Mutating an antibody Fv against yeast acyl-CoA-binding protein 2

The target is Saccharomyces acyl-CoA-binding protein 2: MVSQLFEEKAKAVNELPTKPSTDELLELYGLYKQATVGDNDKEKPGIFNMKDRYKWEAWEDLKGKSQEDAEKEYIAYVDNLIAKYSS

The starting Fv is: VH: EVKLDETGGGLVQPGRPMKLSCVASGFPFDLLIINWVRQSPEKGLEWVAQINNKEDNGETYYSDSVKGRFTISRDDSKSSVYLQMNNLRVEDMGIYYCTGEIFFIAYWGQGTSVTVSS VL: DVVMTQTPLSLPVSLGDQASISCRSSQSLLFRISLKYLRWYLQKPGQSPKVLIYKATNRASGVPDRFSGSGSGTDFTLKISRVEAEDLGVYFCSQKFDNKFTFGGGTKLEIK

Backbone model:
């Protein structure tokens, strides 16, 4: 189960004044799924589902990482993005 | 596999414009992220510009050395990307490669030569 | 901008030797997204660069298993376990940070 701090960071990143880049959004997605679900259990999407395929790969790359570690990394990454986009 | 073919290079005087073209095939064009990368003996490989795929609204990015002088654009109906180069300088000379990226793998064309000389 | 410092500049070898090429980034590539763009290329004479390794460790299709990539943070290595004649050429690394790509200066792998 993810912490209250994790949920607060997820909300904070959605309220950033500048939209994160596509790469940053993919990193957030992968860490979020690894923290909330664990290892990726979905089939690899085909080329006609490009957004889903990139999302799937971002999550798949984290396979084996504990949910606790993914949560910590998610929080740290959000803090980095808040610092980047608040200045 | 993804194939890229650059054209439009040649000899140009400093201060003049030139337009490069890149035609992509072997993969649905609107799904590719396209970059221009140039190579010179003095500076090696240098990234020049990127245009994103259609789903990410074709956003563009430029290296600081070309920002304001170069414009990257795409025409999906022709499976083509263009690099409009204005106010060319001697430091812009080199071989210009078009690269196509998908799933973090990059495919390179054969390059087109740009010579900037008076 | 992130500077990629590549060493050595020239690497003379005999066929069958192990070869090791290093790239060091001027800023740490700690977050996973930065590693996804860490690539190694081979440029053979008269040809354009071709990707050997992407995502720091993944071999591109058709690349023999004698090539391996490793590293994290600031230090990245490409190893060739047994150099063959087809491996000769110039090797480059590259990375992406803050929407900008930068390349290493190249390492020429040549017969001594």

Numbering is sequential along each chain, not by an antibody scheme. Binder residues carry VH or VL, and all others are the target's. The site has two parts. VH meets the loop around I47 and the helix bearing M50, R53 and Y54. VL faces an acidic helical surface formed by D23, E27, E57 and D61, and reaches Y77, N80 and K84. All structures and effects here are computed, not measured.

The first mutant is VH F104Y, in CDR-H3, where the phenylalanine rests against Y54. Upon this mutation, the complex is predicted to form more readily, and the mutant becomes the running best. Tyrosine keeps the same contact, so nothing local explains the gain. Farther off, VL R32 and VL K36 form salt bridges with E27, the lysine leaving D61.

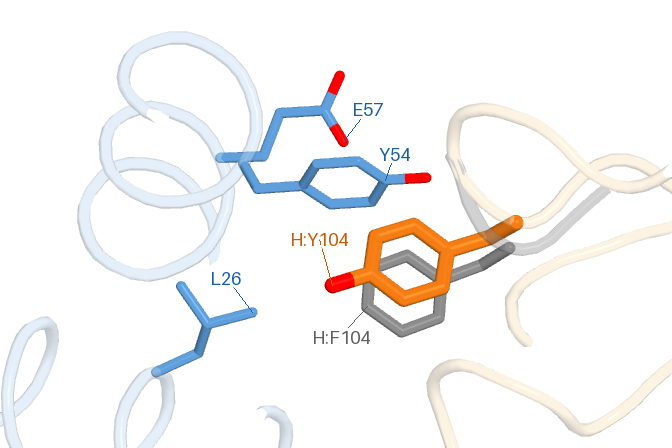
VH F104Y, with the old side chain gray, the new one orange, and target L26, Y54 and E57 blue. Here and below, any dashes link polar atoms that lie close in one sampled model; the text goes by what most predictions agree on, which may be fewer bonds.

VL K55Y replaces a CDR-L2 lysine that pairs with E57 and D61. Following the mutation, the complex shows impaired predicted binding. Tyrosine lies against D61 and hydrogen-bonds to it, but a neutral hydroxyl is probably a poor substitute for a charge between carboxylates.

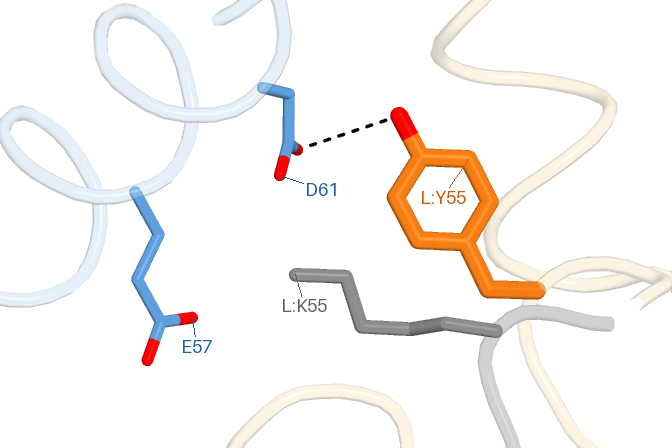
VL K55Y with target E57 and D61.

VL K36L+Y37S changes two CDR-L1 residues, the lysine bridging to E27 and the tyrosine hydrogen-bonded to D23. Predicted binding is down against the running best. Leucine touches D61, and serine makes no lasting contact. Either lost polar interaction could be responsible.

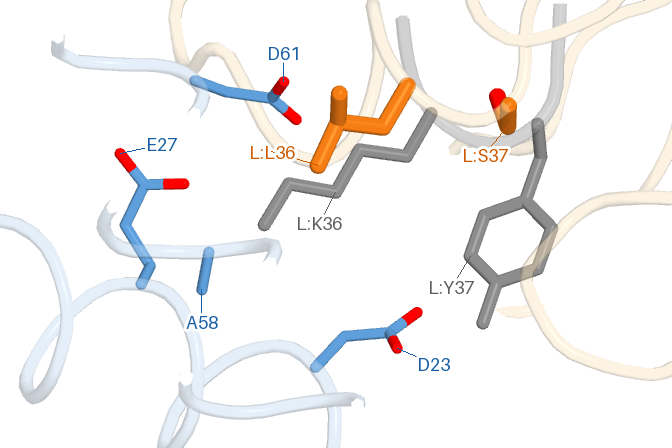
VL K36L+Y37S with target D23, E27, A58 and D61.

In VH N53I+F103Q, the CDR-H2 asparagine only grazes M50, while the CDR-H3 phenylalanine contacts I47, R53 and Y54. With this pair, modelled binding improves, and both mutations are carried forward. Isoleucine has no steady partner; glutamine lies against M50 and preserves the hydrogen bond from its backbone to Y54. VL contacts also rearrange, and neither mutation can be credited alone.

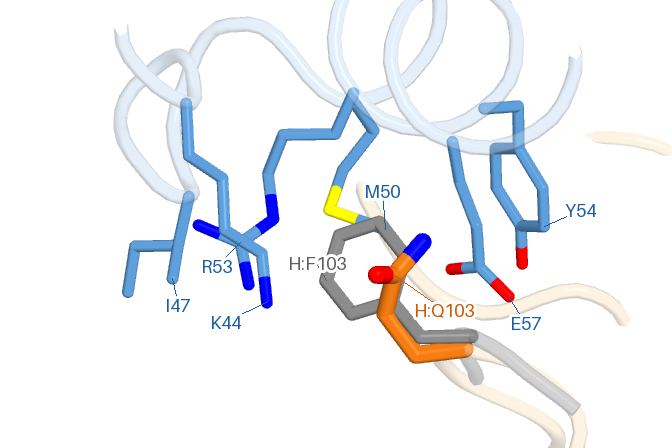
VH F103Q with target K44, I47, M50, R53, Y54 and E57.

VL Y37R replaces the tyrosine that touches and hydrogen-bonds to D23. Swapped into the running best, it impairs predicted binding. Arginine does form a salt bridge with D23, but VL I33 loses L26 and its backbone hydrogen bond to E27. Those losses may outweigh the new charge pair in this background.

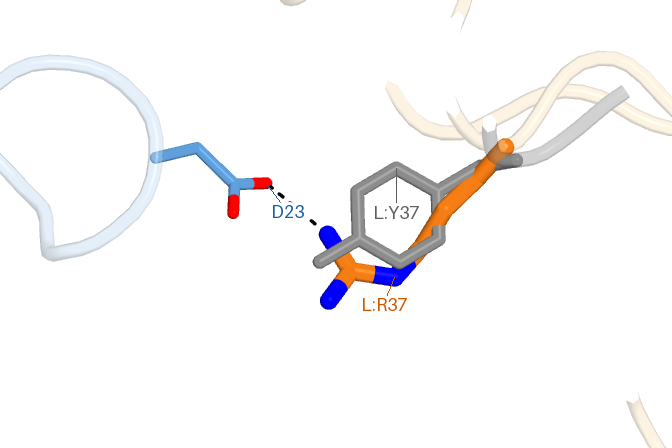
VL Y37R with target D23.

Next is VH E59Q+Q103F with VL I33K+D98Q. VH E59 skims T22, VH Q103 meets M50 and Y54, VL I33 contacts D23, L26 and E27, and VL D98 pairs with K84 while lying near the like-charged E24. Upon these mutations, the complex is predicted to form far less readily. No reliable binding arrangement emerges, so contacts cannot tell us why.

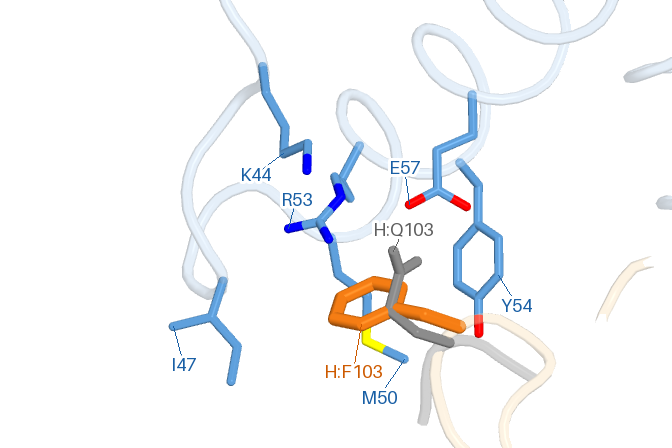
VH Q103F with target K44, I47, M50, R53, Y54 and E57.

VH I33S alters a CDR-H1 residue in marginal contact with Y54. Following it, the complex shows impaired computed binding. Serine makes no stable contact and the Fv shifts, with CDR-H2 gaining S21, T22 and K51 as CDR-H1 loses contacts with F48 and M50. The isoleucine may help position these loops.

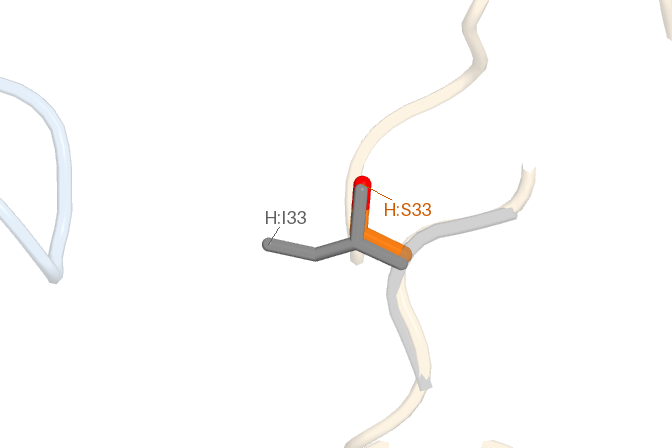
VH I33S, with the old binder superimposed on the new pose and no target residue near enough to draw.

VH E59Q now comes alone, at the CDR-H2 position that skims T22. Predicted binding is flat against the running best, which keeps its glutamate. Glutamine is just as peripheral, suggesting that this mutation alone did not cause the large drop in the earlier combination.

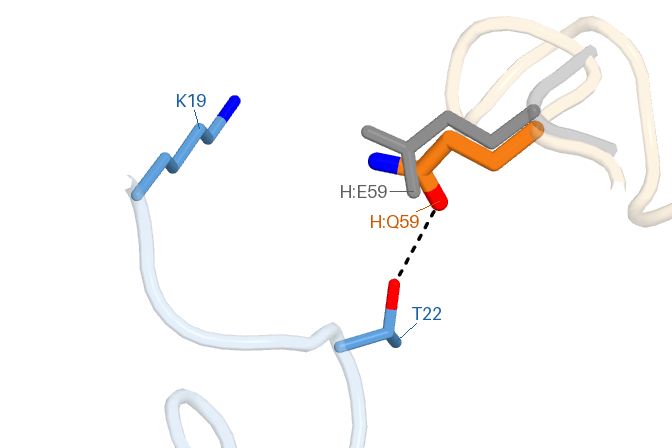
VH E59Q with target K19 and T22.

VL I33L changes the CDR-L1 residue that sits against D23 and L26, its backbone bonded to E27. With leucine, modelled binding weakens. Only the D23 contact survives there, and new hydrogen bonds from VH Q103 to R53 and E57 evidently do not compensate. The side chains are isomers, so branching probably matters.

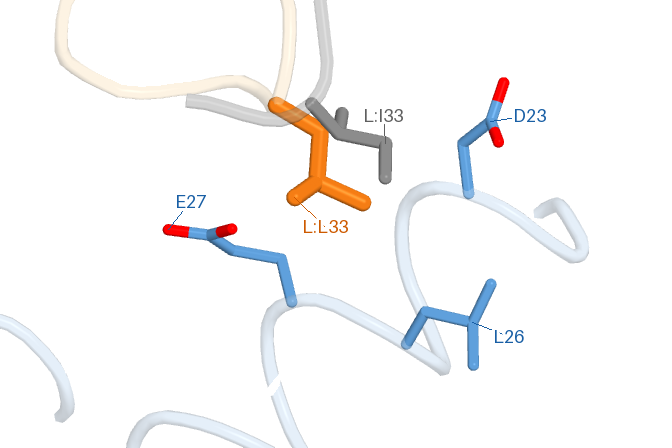
VL I33L with target D23, L26 and E27.

VH E55Q+Q103Y+Y104F comes with VL K96Y. VH E55 brushes M50 and K51, the CDR-H3 pair covers M50 and Y54, and VL K96 in CDR-L3 bridges to D23. Put into the running best, the set severely impairs predicted binding. The complex cannot be modelled with confidence; removing the charge beside D23 is a plausible cause, but it is not isolated.

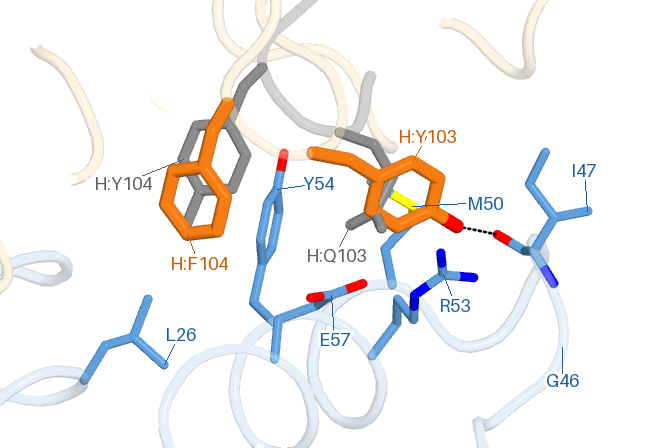
VH Q103Y+Y104F with target L26, G46, I47, M50, R53, Y54 and E57.

VL K36S replaces a lysine that currently pairs with E57 and D61. Upon this single mutation, the complex is expected to form far less readily. Serine hardly reaches D61, and VL K55 picking up that carboxylate is no rescue. This acidic patch seems to need the lysine's length and charge.

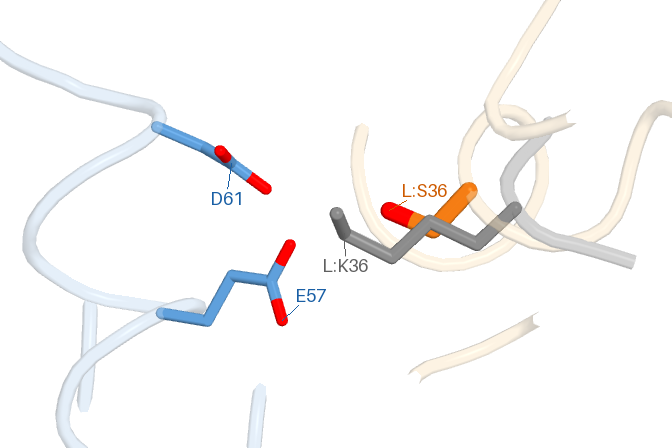
VL K36S with target E57 and D61.

VH L31K+E55D+Q103L is combined with VL Y37R. Beforehand, VH L31 in CDR-H1 contacts F48 and M50, VH E55 brushes M50 and K51, VH Q103 meets M50 and Y54, and VL Y37 hydrogen-bonds to D23. Following these mutations, the complex shows improved predicted binding, and all four are kept. VH L103 lies across M50, R53 and Y54 with its backbone bond intact, VH K31 retains M50, VH D55 has no steady partner, and VL R37 bridges to D23. Leucine's broader nonpolar contact may help, though the credit cannot be divided. VL Y37R was unfavorable alone, so it is either compensated or better suited to this background.

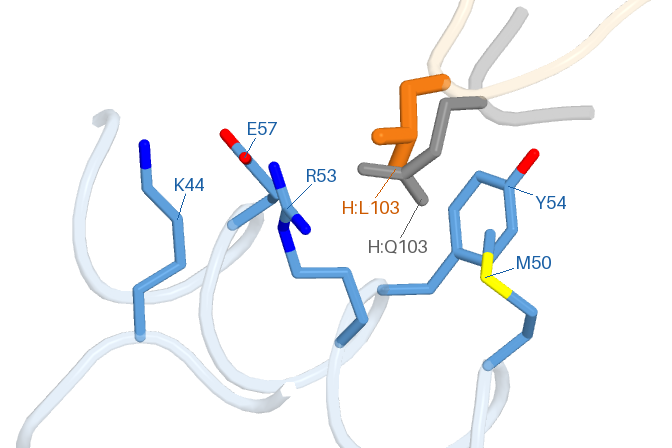
VH Q103L with target K44, M50, R53, Y54 and E57.

VH K31L with VL F31Y+I33V+R37Y reverts the residues facing M50 and D23 and changes two more: VL F31, against A76, Y77 and N80, and VL I33, against D23, E24, E27 and Y77. Computed binding is down against the running best. VH L31 still touches M50, and VL Y37 trades the salt bridge for a hydrogen bond. VL Y31 bonds to N80 but loses A76, while VL V33 keeps only D23. Thinner CDR-L1 packing may be the cost.

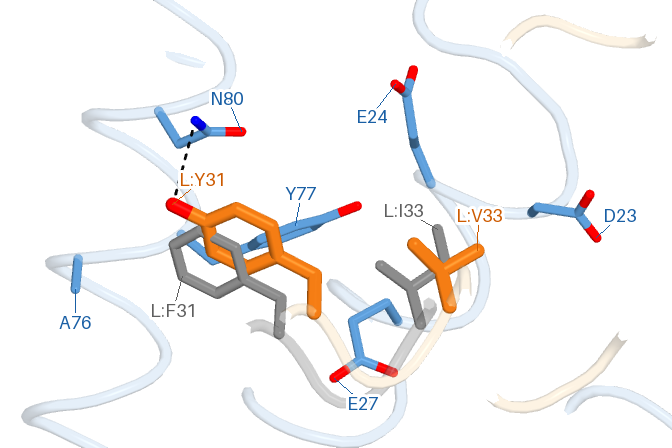
VL F31Y+I33V with target D23, E24, E27, A76, Y77 and N80.

VL I33V alone shortens that same isoleucine against D23, E24, E27 and Y77. With valine, predicted binding holds steady, and isoleucine stays. Only E24 is lost, so valine by itself does not explain the preceding result. Taken with the earlier leucine, this suggests a preference for β-branching.

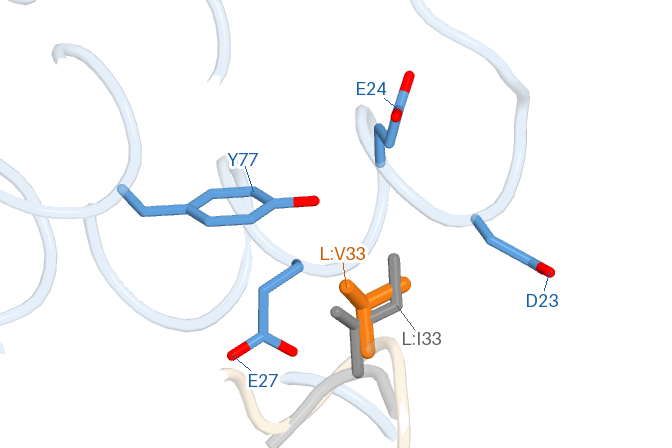
VL I33V with target D23, E24, E27 and Y77.

VH D56F replaces a CDR-H2 aspartate resting against T22. Swapped into the running best, it boosts predicted binding and is retained. The ring keeps T22 and adds K51 and Y54, probably covering nonpolar surface that a short carboxylate cannot. Nearby, VH I53 reaches M50 as VH L103 leaves it, and VH K31 and VH D55 gain hydrogen bonds to the backbones of I47 and M50, respectively.

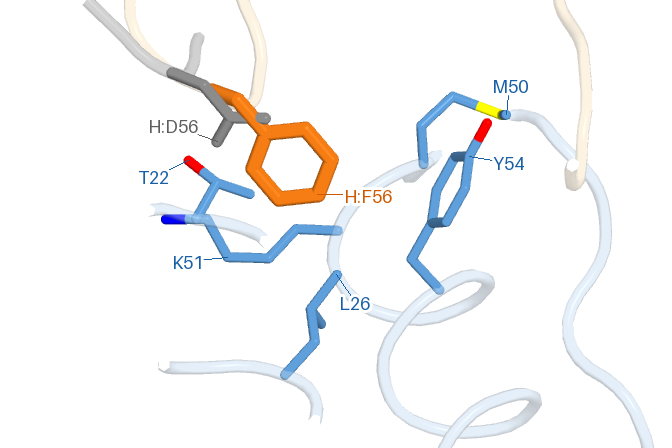
VH D56F with target T22, L26, M50, K51 and Y54.

VH P28I changes a CDR-H1 proline that now has no persistent target contact. Upon mutation, the complex is predicted to form about as readily, and proline stays. Isoleucine just reaches I47 while VH F27 loses it, so contacts appear merely redistributed.

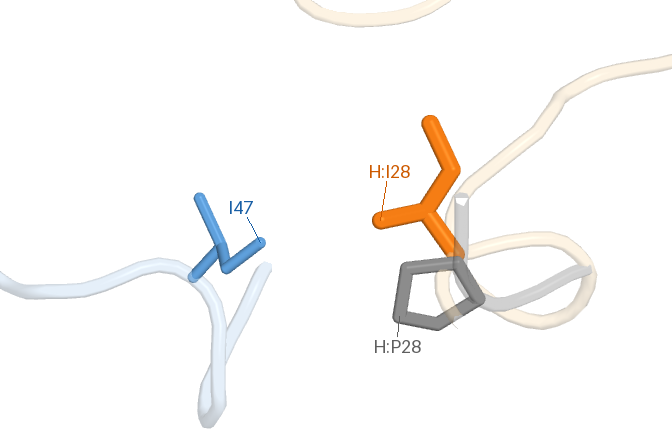
VH P28I with target I47.

VH K31Y is paired with VL F31V. The lysine touches M50 and hydrogen-bonds to the backbones of I47 and F48; the phenylalanine covers A76, Y77 and N80. Following these mutations, the complex shows impaired modelled binding. Tyrosine keeps M50 without the hydrogen bonds, and valine loses steady contact altogether. Either loss could account for the decline.

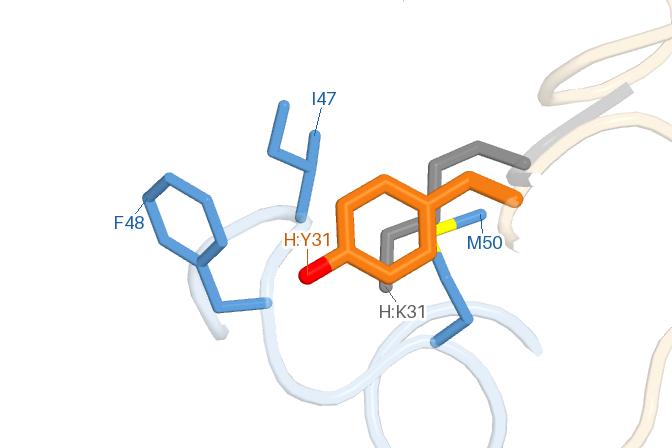
VH K31Y with target I47, F48 and M50.

VH I53L with VL R32K changes the isoleucine on M50 and the CDR-L1 arginine that touches L62 and pairs with E27. Predicted binding is flat against the running best, so neither is kept. Leucine still meets M50. Lysine keeps L62 and exchanges the salt bridge for hydrogen bonds from its own backbone to E27 and to the backbone of D61, apparently an even trade.

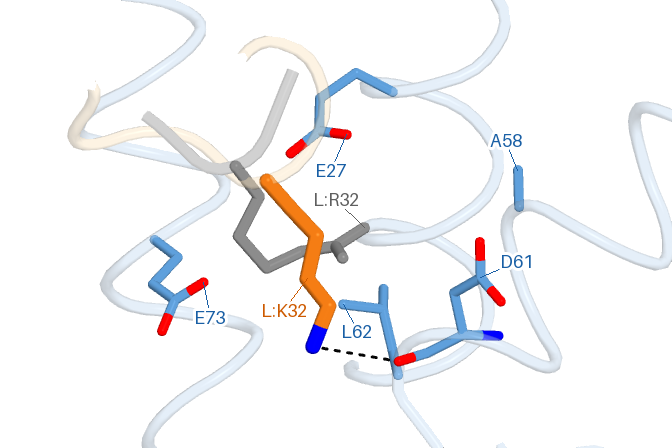
VL R32K with target E27, A58, D61, L62 and E73.

The best design overall carries VH L31K+N53I+E55D+D56F+F103L+F104Y and VL Y37R. It is predicted to bind far better than the start, with a confidently modelled interface. Its sequence is: VH: EVKLDETGGGLVQPGRPMKLSCVASGFPFDKLIINWVRQSPEKGLEWVAQINIKDFNGETYYSDSVKGRFTISRDDSKSSVYLQMNNLRVEDMGIYYCTGEILYIAYWGQGTSVTVSS VL: DVVMTQTPLSLPVSLGDQASISCRSSQSLLFRISLKRLRWYLQKPGQSPKVLIYKATNRASGVPDRFSGSGSGTDFTLKISRVEAEDLGVYFCSQKFDNKFTFGGGTKLEIK

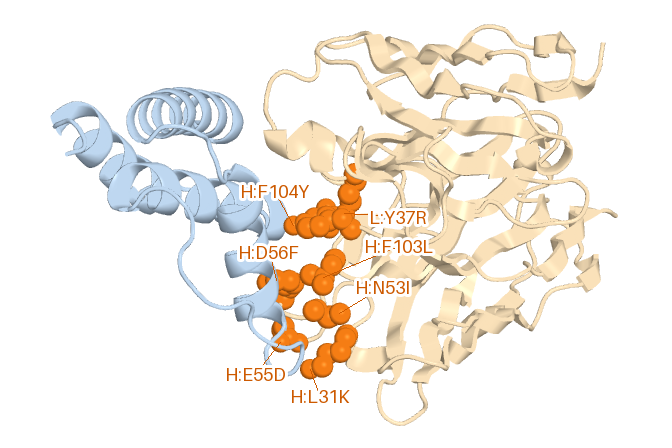
The final complex, with the target pale blue, the binder pale orange, and side chains that differ from the start as orange spheres.

On the VH side, the predictions favor aromatic and aliphatic cover around M50 and Y54. Phenylalanine at VH 56 and tyrosine at VH 104 have the clearest support, each from a single mutation. Leucine at VH 103, with its backbone bonded to Y54, and lysine at VH 31, reaching the I47–F48 backbone, fit well but arrived in combination. Either isoleucine or leucine appears to serve at VH 53.

On the VL side, they favor long, positive side chains facing the acidic surface, especially lysines at VL 36 and VL 55. The best model also keeps VL K96 paired with D23, VL D98 with K84, a basic residue at VL 32, phenylalanine at VL 31 against Y77, and a β-branched nonpolar residue at VL 33. The predictions argue against neutralizing the lysines, putting leucine at VL 33, or shrinking VH I33 to serine. Nor does an added salt bridge guarantee better predicted binding: arginine at VL 37 is favored only as part of a larger set of mutations.